# A nanobody against a streptococcal YhcH/YjgK/YiaL family protein

The target, a YhcH/YjgK/YiaL family protein from Streptococcus: KQFILFLINQVENNQFEHHKNYADLHLLIEGHEYSSYGSRIKDEAVAFDEATDIGFVHCHEHYPLLLGYHNFAIFFPGEPHQPNGYASMEEKVRKYLFKILID

The starting nanobody: QVQLVESGGGLVQAGGSLRLSCAASGFTSSRLVVHWYRQAPGKEREWVAAIIVDSGSTHYADSVKGRFTISRDNAKNTVYLQMNSLKPEDTAVYYCNVIELPSDYEQESYWGQGTQVTVSS

A model of the two together, with the target as the first chain:
Amino acid sequence: KQFILFLINQVENNQFEHHKNYADLHLLIEGHEYSSYGSRIKDEAVAFDEATDIGFVHCHEHYPLLLGYHNFAIFFPGEPHQPNGYASMEEKVRKYLFKILID
Amino acid sequence: QVQLVESGGGLVQAGGSLRLSCAASGFTSSRLVVHWYRQAPGKEREWVAAIIVDSGSTHYADSVKGRFTISRDNAKNTVYLQMNSLKPEDTAVYYCNVIELPSDYEQESYWGQGTQVTVSS
Repeated sequence: KQFILFLINQVENNQFEHHKNYADLHLLIEGHEYSSYGSRIKDEAVAFDEATDIGFVHCHEHYPLLLGYHNFAIFFPGEPHQPNGYASMEEKVRKYLFKILID
Repeated sequence: QVQLVESGGGLVQAGGSLRLSCAASGFTSSRLVVHWYRQAPGKEREWVAAIIVDSGSTHYADSVKGRFTISRDNAKNTVYLQMNSLKPEDTAVYYCNVIELPSDYEQESYWGQGTQVTVSS
């Protein structure tokens, strides 16, 4: 699938990803990163892709959440978010990403 | 052990060119996305360009399109950023960032220490 391409879209132009069917669980194992919650969707940035359950939007506001040290965040369907944000000059960030089907 | 080493920075006059290198070793997967970022003093780190290593697909920030080219050496795990028609506003520390996807549920991200680019008017 095009999962890797969606990583690029997140870092370009402050785009926030969202899902229709799956929640994202981001579990930080090593290092830190900012994962921002986006609110007040402005417009569609990248058309939603049903095969990967991902689309991108621009948001008017965002709220950064610093993750690390056994922290996790869950973003439910319809919740725009932007993970992978730079937090510090660490050589490595390691995390697990789990997709959780929401009935 | 994963290692990332940026090189190729320096001082250049406006209109000149530089080629940056990101030498990457120790990765266990070919599923890599390599980004270049830059950060000028007092500013936030800004995305510049990306290459998807397997496909060779390239992507650029609007501010550098047509002037910068990201590429990969197929014989080595080295990614290049060719910077042409340099402007004083390109002055920054340039960082290589590698995202490795060892599996469908695991993501690892690595940053280099940066290489300084200074463009004089």

The site on the target combines a helix spanning Phe3 to Glu12, a strand from Val93 to Phe98, and a loop from Asn84 to Lys92. The nanobody's CDR3 pairs with the strand backbone to backbone, its framework meets the loop, and residues from the framework and all three CDRs cover the helix. Numbering runs sequentially along each chain and follows no antibody scheme.

Every structure and outcome here comes from computer prediction, not from measurement. Each round alters the template, the best design so far, and is compared with it.

## CDR3 against the helix and strand

What does L101D do in CDR3? The design ranks far worse. The binder's Leu101 rests on Phe3 and Ile4 of the target's helix, whereas the aspartate variant yields no reliable model of the complex. A charged group is probably too costly to bury against these hydrophobic side chains.

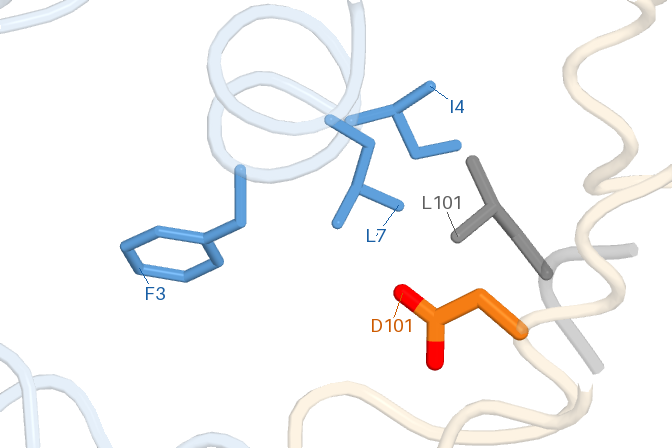
L101D is shown beside the target's Phe3, Ile4 and Leu7, with the old side chain gray, the new one orange and target residues blue. Each close-up shows one of several predicted models, with close polar atoms joined by dashes; some don't hold up in repeat predictions, and the text doesn't count them.

How does S109D fare, further along CDR3? It ranks far worse. The binder's Ser109 shares a backbone hydrogen bond with the target's Val93, and with aspartate the prediction cannot place the nanobody with confidence. Any ordinary backbone could offer that bond, so the side chain's charge or size is the likelier problem.

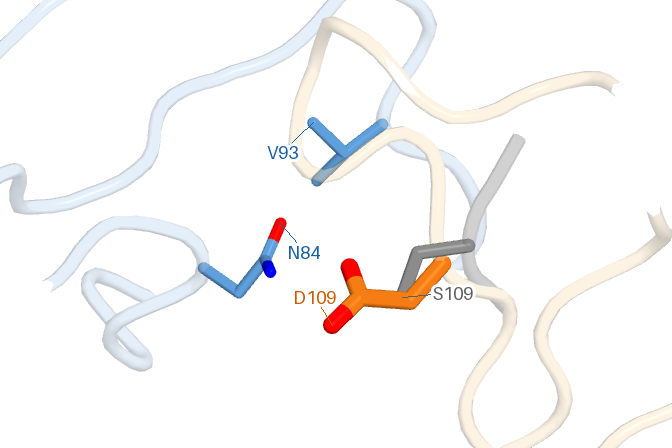
S109D is overlaid on the template's pose, near the target's Asn84 and Val93.

And S109G, at the same position? This also ranks far worse. Again no dependable binding arrangement emerges. Glycine adds neither charge nor bulk, but its flexibility may loosen the stretch that pairs with the target's Val93.

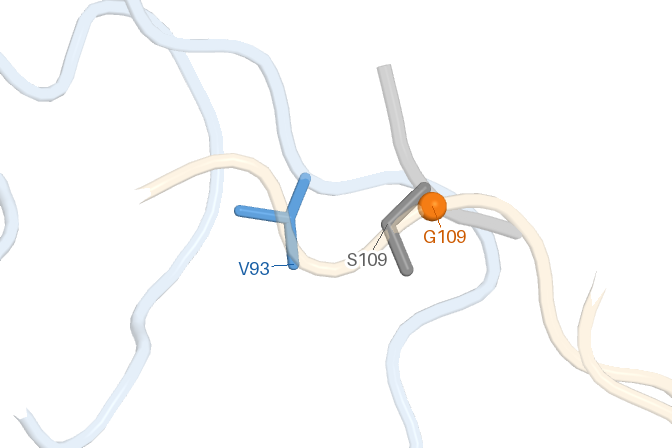
S109G is overlaid on the template's pose, beside the target's Val93.

What about E108I, one residue earlier? It ranks better and becomes the template. The binder's Glu108 forms salt bridges with the target's Lys92 and Arg94; isoleucine gives these up but still lies against both residues. Lysine and arginine have long hydrocarbon stems, and a side chain branched at its beta carbon favors strand geometry, so isoleucine may suit the spot in both respects.

The binder's framework adjusts too. Tyr37 gains contact with the target's Tyr86, and Arg45 and Trp111 with its Met89, although Trp111 loses a backbone hydrogen bond to the target's Glu91.

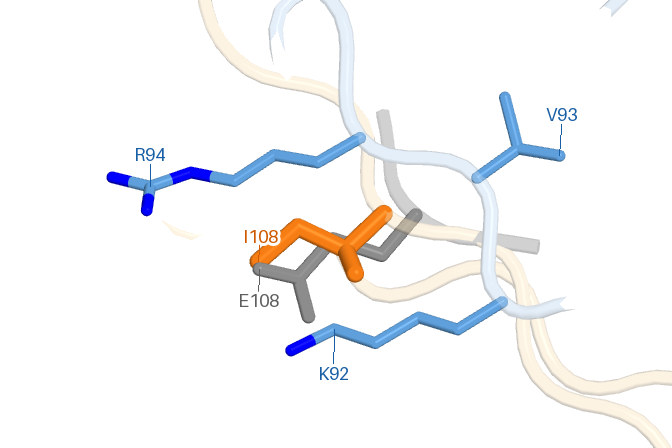
E108I is shown with the target's Lys92, Val93 and Arg94.

Where does E106W leave the design? It ranks far worse. The binder's Glu106 makes a salt bridge with the target's Arg94 and leans on its Tyr96. Tryptophan touches Tyr96 and Lys95 but cannot pair with the charge, and the binder's Trp111 loses contact with the target's Glu90. This salt bridge appears more valuable than those at position 108.

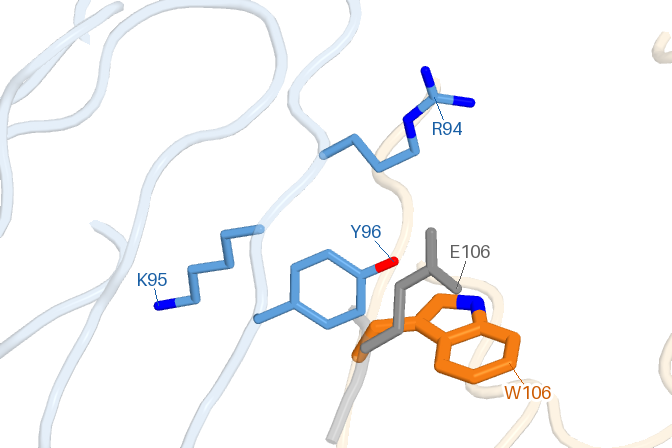
E106W is shown with the target's Arg94, Lys95 and Tyr96.

## The face over the helix

What comes of V33T+S55D+I99V, one substitution in each CDR? The combination ranks better, and all three pass into the template. In CDR1, Val33 only grazes the target's Leu7, while threonine sits against its Ile4. In CDR2, Ser55 has no lasting partner, while aspartate forms a salt bridge with the target's Lys1. In CDR3, Ile99 has no stable contact in the outgoing template, yet the smaller valine reaches the target's Leu7.

The binder's Ser109 also comes to rest on the target's Tyr86. A closer fit to the helix and the added charge pair could both help, but this round cannot divide the credit.

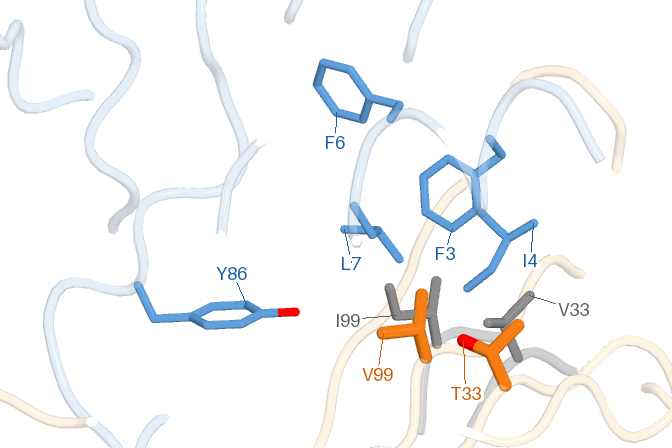
V33T and I99V are shown with the target's Phe3, Ile4, Phe6, Leu7 and Tyr86.

## Along the paired strands

How does S109N compare? It ranks worse. Asparagine keeps the backbone bond to the target's Val93 but loses serine's contact with Tyr86. The binder's Arg45 and Asn97 also lose their hydrogen bonds to that tyrosine, the first of them to its backbone. Together with aspartate and glycine, this suggests a snug position that suits a small, neutral side chain without leaving the backbone too flexible.

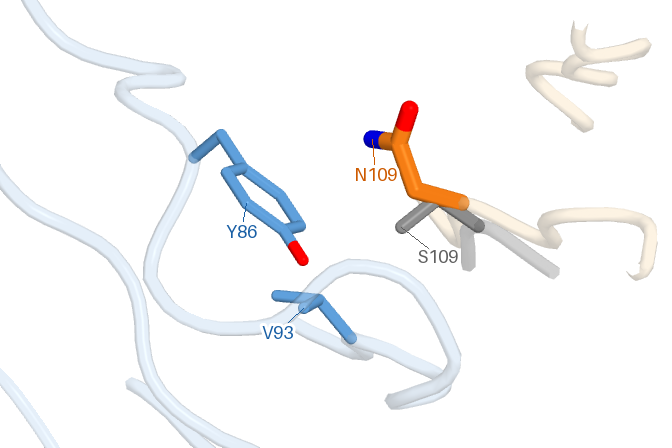
S109N is shown with the target's Tyr86 and Val93.

What is the effect of Y105S, in CDR3? The ranking is about the same, and the template keeps tyrosine. The binder's Tyr105 lies against the target's Tyr96 and Phe98 and forms a backbone hydrogen bond with its Leu97. Serine preserves that bond and the Phe98 contact, so the aromatic ring seems to contribute little.

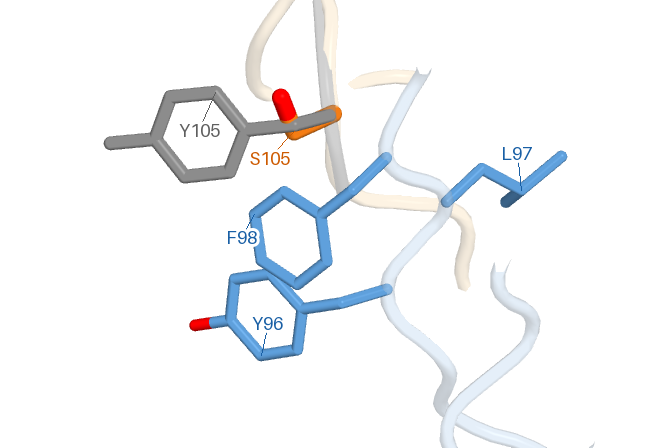
Y105S is shown with the target's Tyr96, Leu97 and Phe98.

What happens with V99I+Q107R+I108D, all in CDR3? The set ranks far worse. Restoring isoleucine at 99 forfeits the contact with the target's Leu7. Arginine at 107 retains glutamine's hydrogen bonds to the target's Asn84 and Lys95 backbone, but brings a positive charge close to that lysine.

Aspartate at 108 gains a salt bridge with the target's Arg94 while letting go of Lys92, and the binder's Ser109 comes off the target's Tyr86. Repulsion and lost packing are both plausible causes, and no single substitution can be blamed.

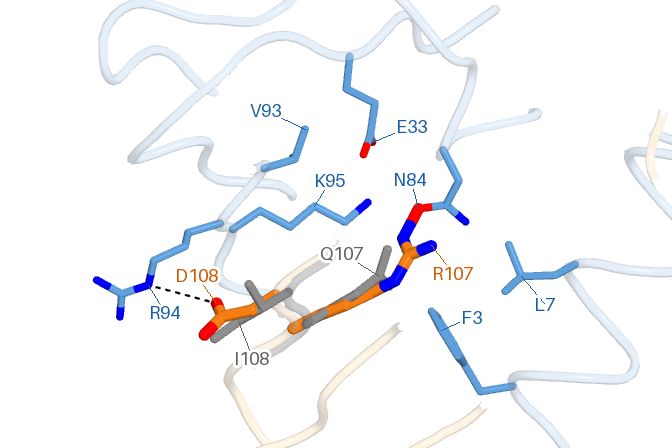
Q107R and I108D are shown with target residues including Phe3, Asn84, Arg94 and Lys95.

How does I108T turn out? The variant ranks worse. Threonine touches the target's Lys92 and Arg94 just as isoleucine does, so the contacts do not explain the drop. Both residues are beta-branched, which suggests that isoleucine's larger hydrophobic surface also matters.

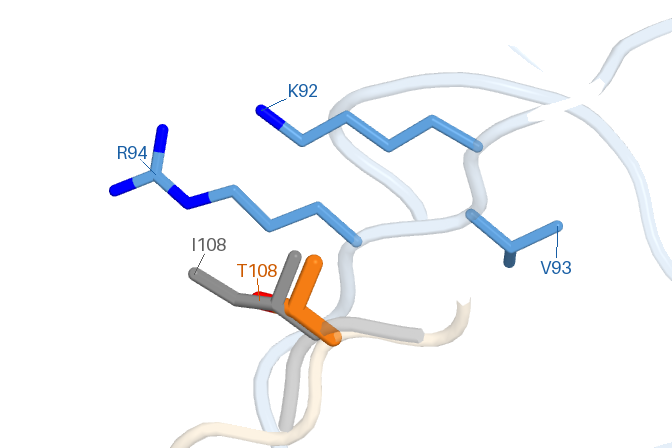
I108T is shown with the target's Lys92, Val93 and Arg94.

And I108P? It ranks far worse. The binder's Ile108 lies across the target's Lys92 and Arg94, but with proline no trustworthy complex is predicted. Proline's ring restricts the backbone and probably distorts it between binder residues 107 and 109, both of which pair with the target's strand.

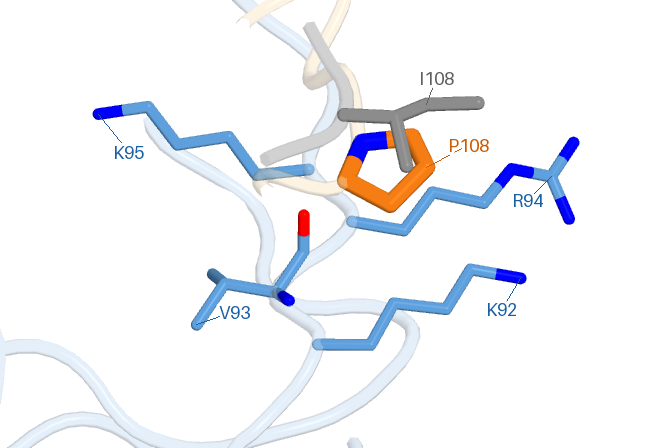
I108P is overlaid on the template's pose, along the target's Lys92 to Lys95.

What does H59M+E106I+I108W bring to CDR2 and CDR3? The result ranks far worse. Methionine at 59 touches the target's Ile4, where histidine touches Ile8. Isoleucine at 106 loses the target's Arg94 salt bridge and Tyr96 contact, and merely brushes Lys95. Tryptophan at 108 keeps Arg94 but not Lys92.

Elsewhere, the binder's Thr33 gains the target's Phe3, and its Trp111 bonds to the backbone of the target's Ser88. The binder's Ser109 and Trp111 lose the target's Tyr86 and Glu90, respectively. The missing salt bridge echoes E106W, though its share of the damage is unknown.

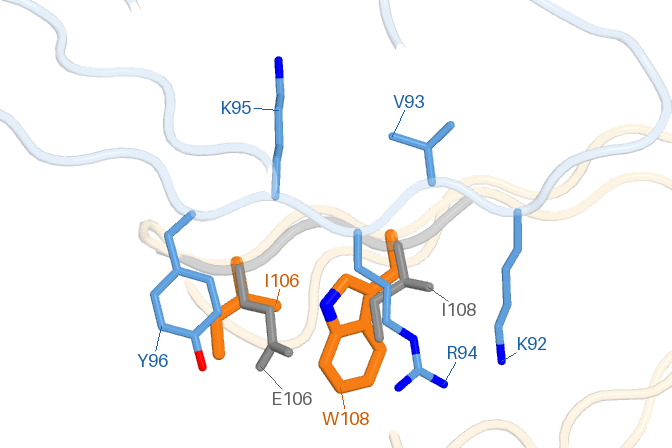
I108W and E106I are shown along the target's Lys92 to Tyr96.

## The helix face and the flanks of the strand

How does T33W perform in CDR1? It ranks worse. Threonine and tryptophan both touch the target's Ile4, so the much larger ring gains no new partner. The contacts give no clear reason, though the bulk may hinder a close approach to the helix.

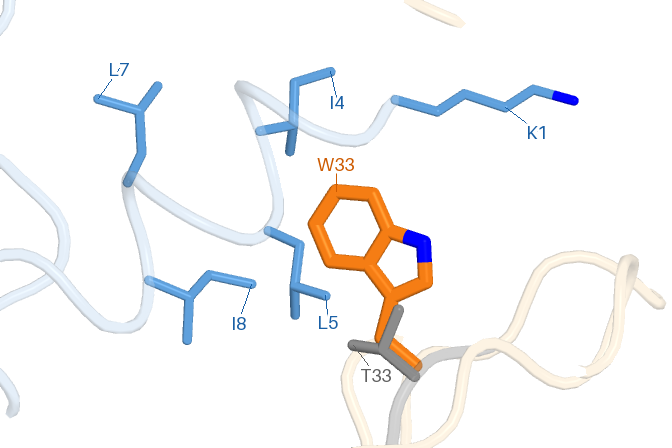
T33W is shown with the target's Lys1, Ile4, Leu5, Leu7 and Ile8.

What follows from Y110P, at the end of CDR3? The design ranks far worse. The binder's Tyr110 rests on the target's Lys92, and the proline variant finds no convincing placement on the target. Beyond removing the ring, proline probably bends the backbone next to the bond between the binder's Ser109 and the target's Val93.

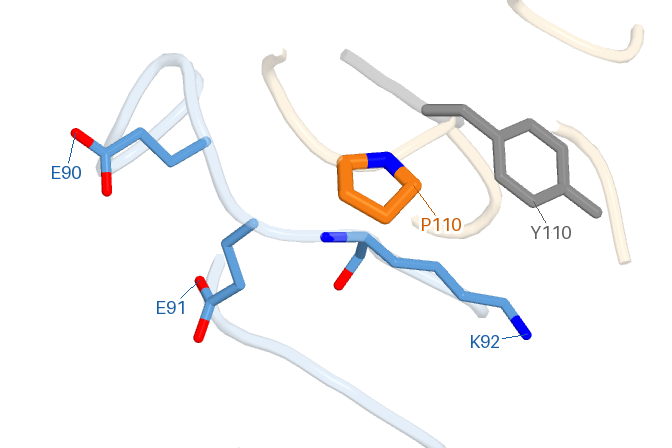
Y110P is overlaid on the template's pose, near the target's Glu90, Glu91 and Lys92.

What does I52D do in CDR2? It ranks better and is carried into the template. The binder's Ile52 sits against the target's Ile4, while aspartate only skims Ile4 and Lys1, with no salt bridge. Other binder residues close in: His35 meets the target's Phe3, and Ala50 and His59 meet its Ile4.

In exchange, the binder's Asn97 loses its hydrogen bond to the target's Tyr86, and its Tyr105 leaves the target's Phe98. The gain may come from letting the helix settle against neighboring residues, perhaps helped by a negative charge near the target's Lys1.

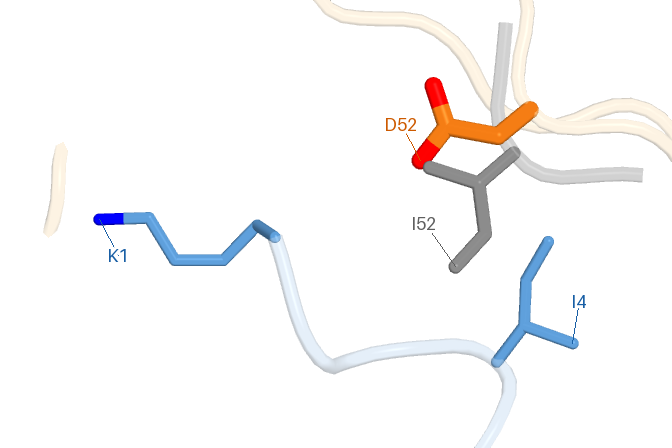
I52D is shown with the target's Lys1 and Ile4.

How does D104N+E106M+Y110K fare in CDR3? The trio ranks far worse. Asparagine at 104 loses aspartate's faint contacts with the target's Lys1 and Leu97. Methionine at 106 touches the target's Arg94 and Tyr96 but has no charge for the salt bridge. Lysine at 110 still meets the target's Lys92, now with a positive side chain.

The binder's His35 shifts from the target's Phe3 to Leu7 and its Tyr37 gains the target's Val11, while its Gln39 and Arg45 lose the target's Met89. All three substitutions make CDR3 more positive beside a basic strand, a plausible shared cause that cannot be assigned to one of them.

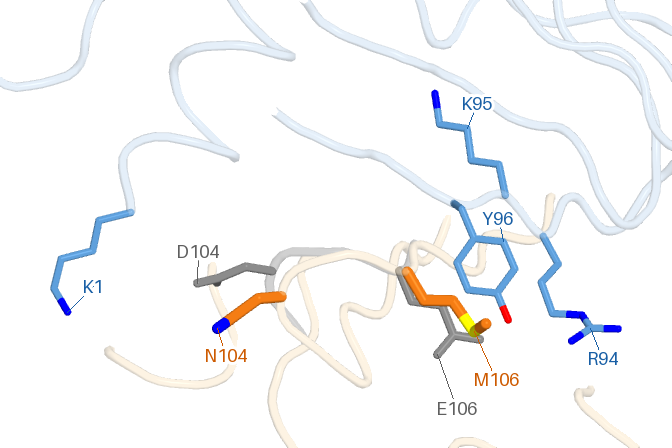
E106M and D104N are shown with the target's Lys1, Arg94, Lys95 and Tyr96.

## The whole interface

The best design carries V33T+I52D+S55D+I99V+E108I. It ranks far better than the starting nanobody, and its interface is predicted with confidence.

Its sequence: QVQLVESGGGLVQAGGSLRLSCAASGFTSSRLTVHWYRQAPGKEREWVAAIDVDDGSTHYADSVKGRFTISRDNAKNTVYLQMNSLKPEDTAVYYCNVVELPSDYEQISYWGQGTQVTVSS

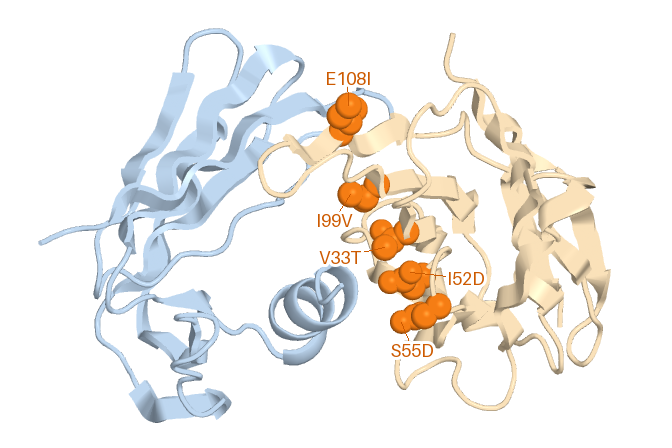
The final complex is shown with the target pale blue, the binder pale orange and the side chains that differ from the start as orange spheres.

Along the target's strand, the predictions favor a CDR3 whose backbone pairs through binder positions 105, 107 and 109 with the target's Leu97, Lys95 and Val93. They prefer glutamate at 106 for the target's Arg94, hydrophobic isoleucine at 108 across its Lys92 and Arg94, and small, neutral serine at 109 beside its Tyr86. Position 105 tolerates the loss of its ring.

Over the helix, they favor hydrophobic leucine at 101 against the target's Phe3, compact side chains at 33 and 99, and aspartate at 52. Aspartate at 55 arrives only in combination, and its salt bridge is not among the final contacts. The binder's framework, never varied here, completes the modelled interface: Trp47 covers the target's Ile8, Val11 and Glu12, while Gln39, Arg45, Tyr95 and Trp111 gather around its Tyr86 and Met89.

The predictions argue against proline at 108 or 110, glycine, aspartate or asparagine at 109, aspartate at 101, tryptophan at 33, and giving up the charge at 106. Added positive charge facing the target's basic strand also looks unfavorable, though that evidence comes only from combined substitutions.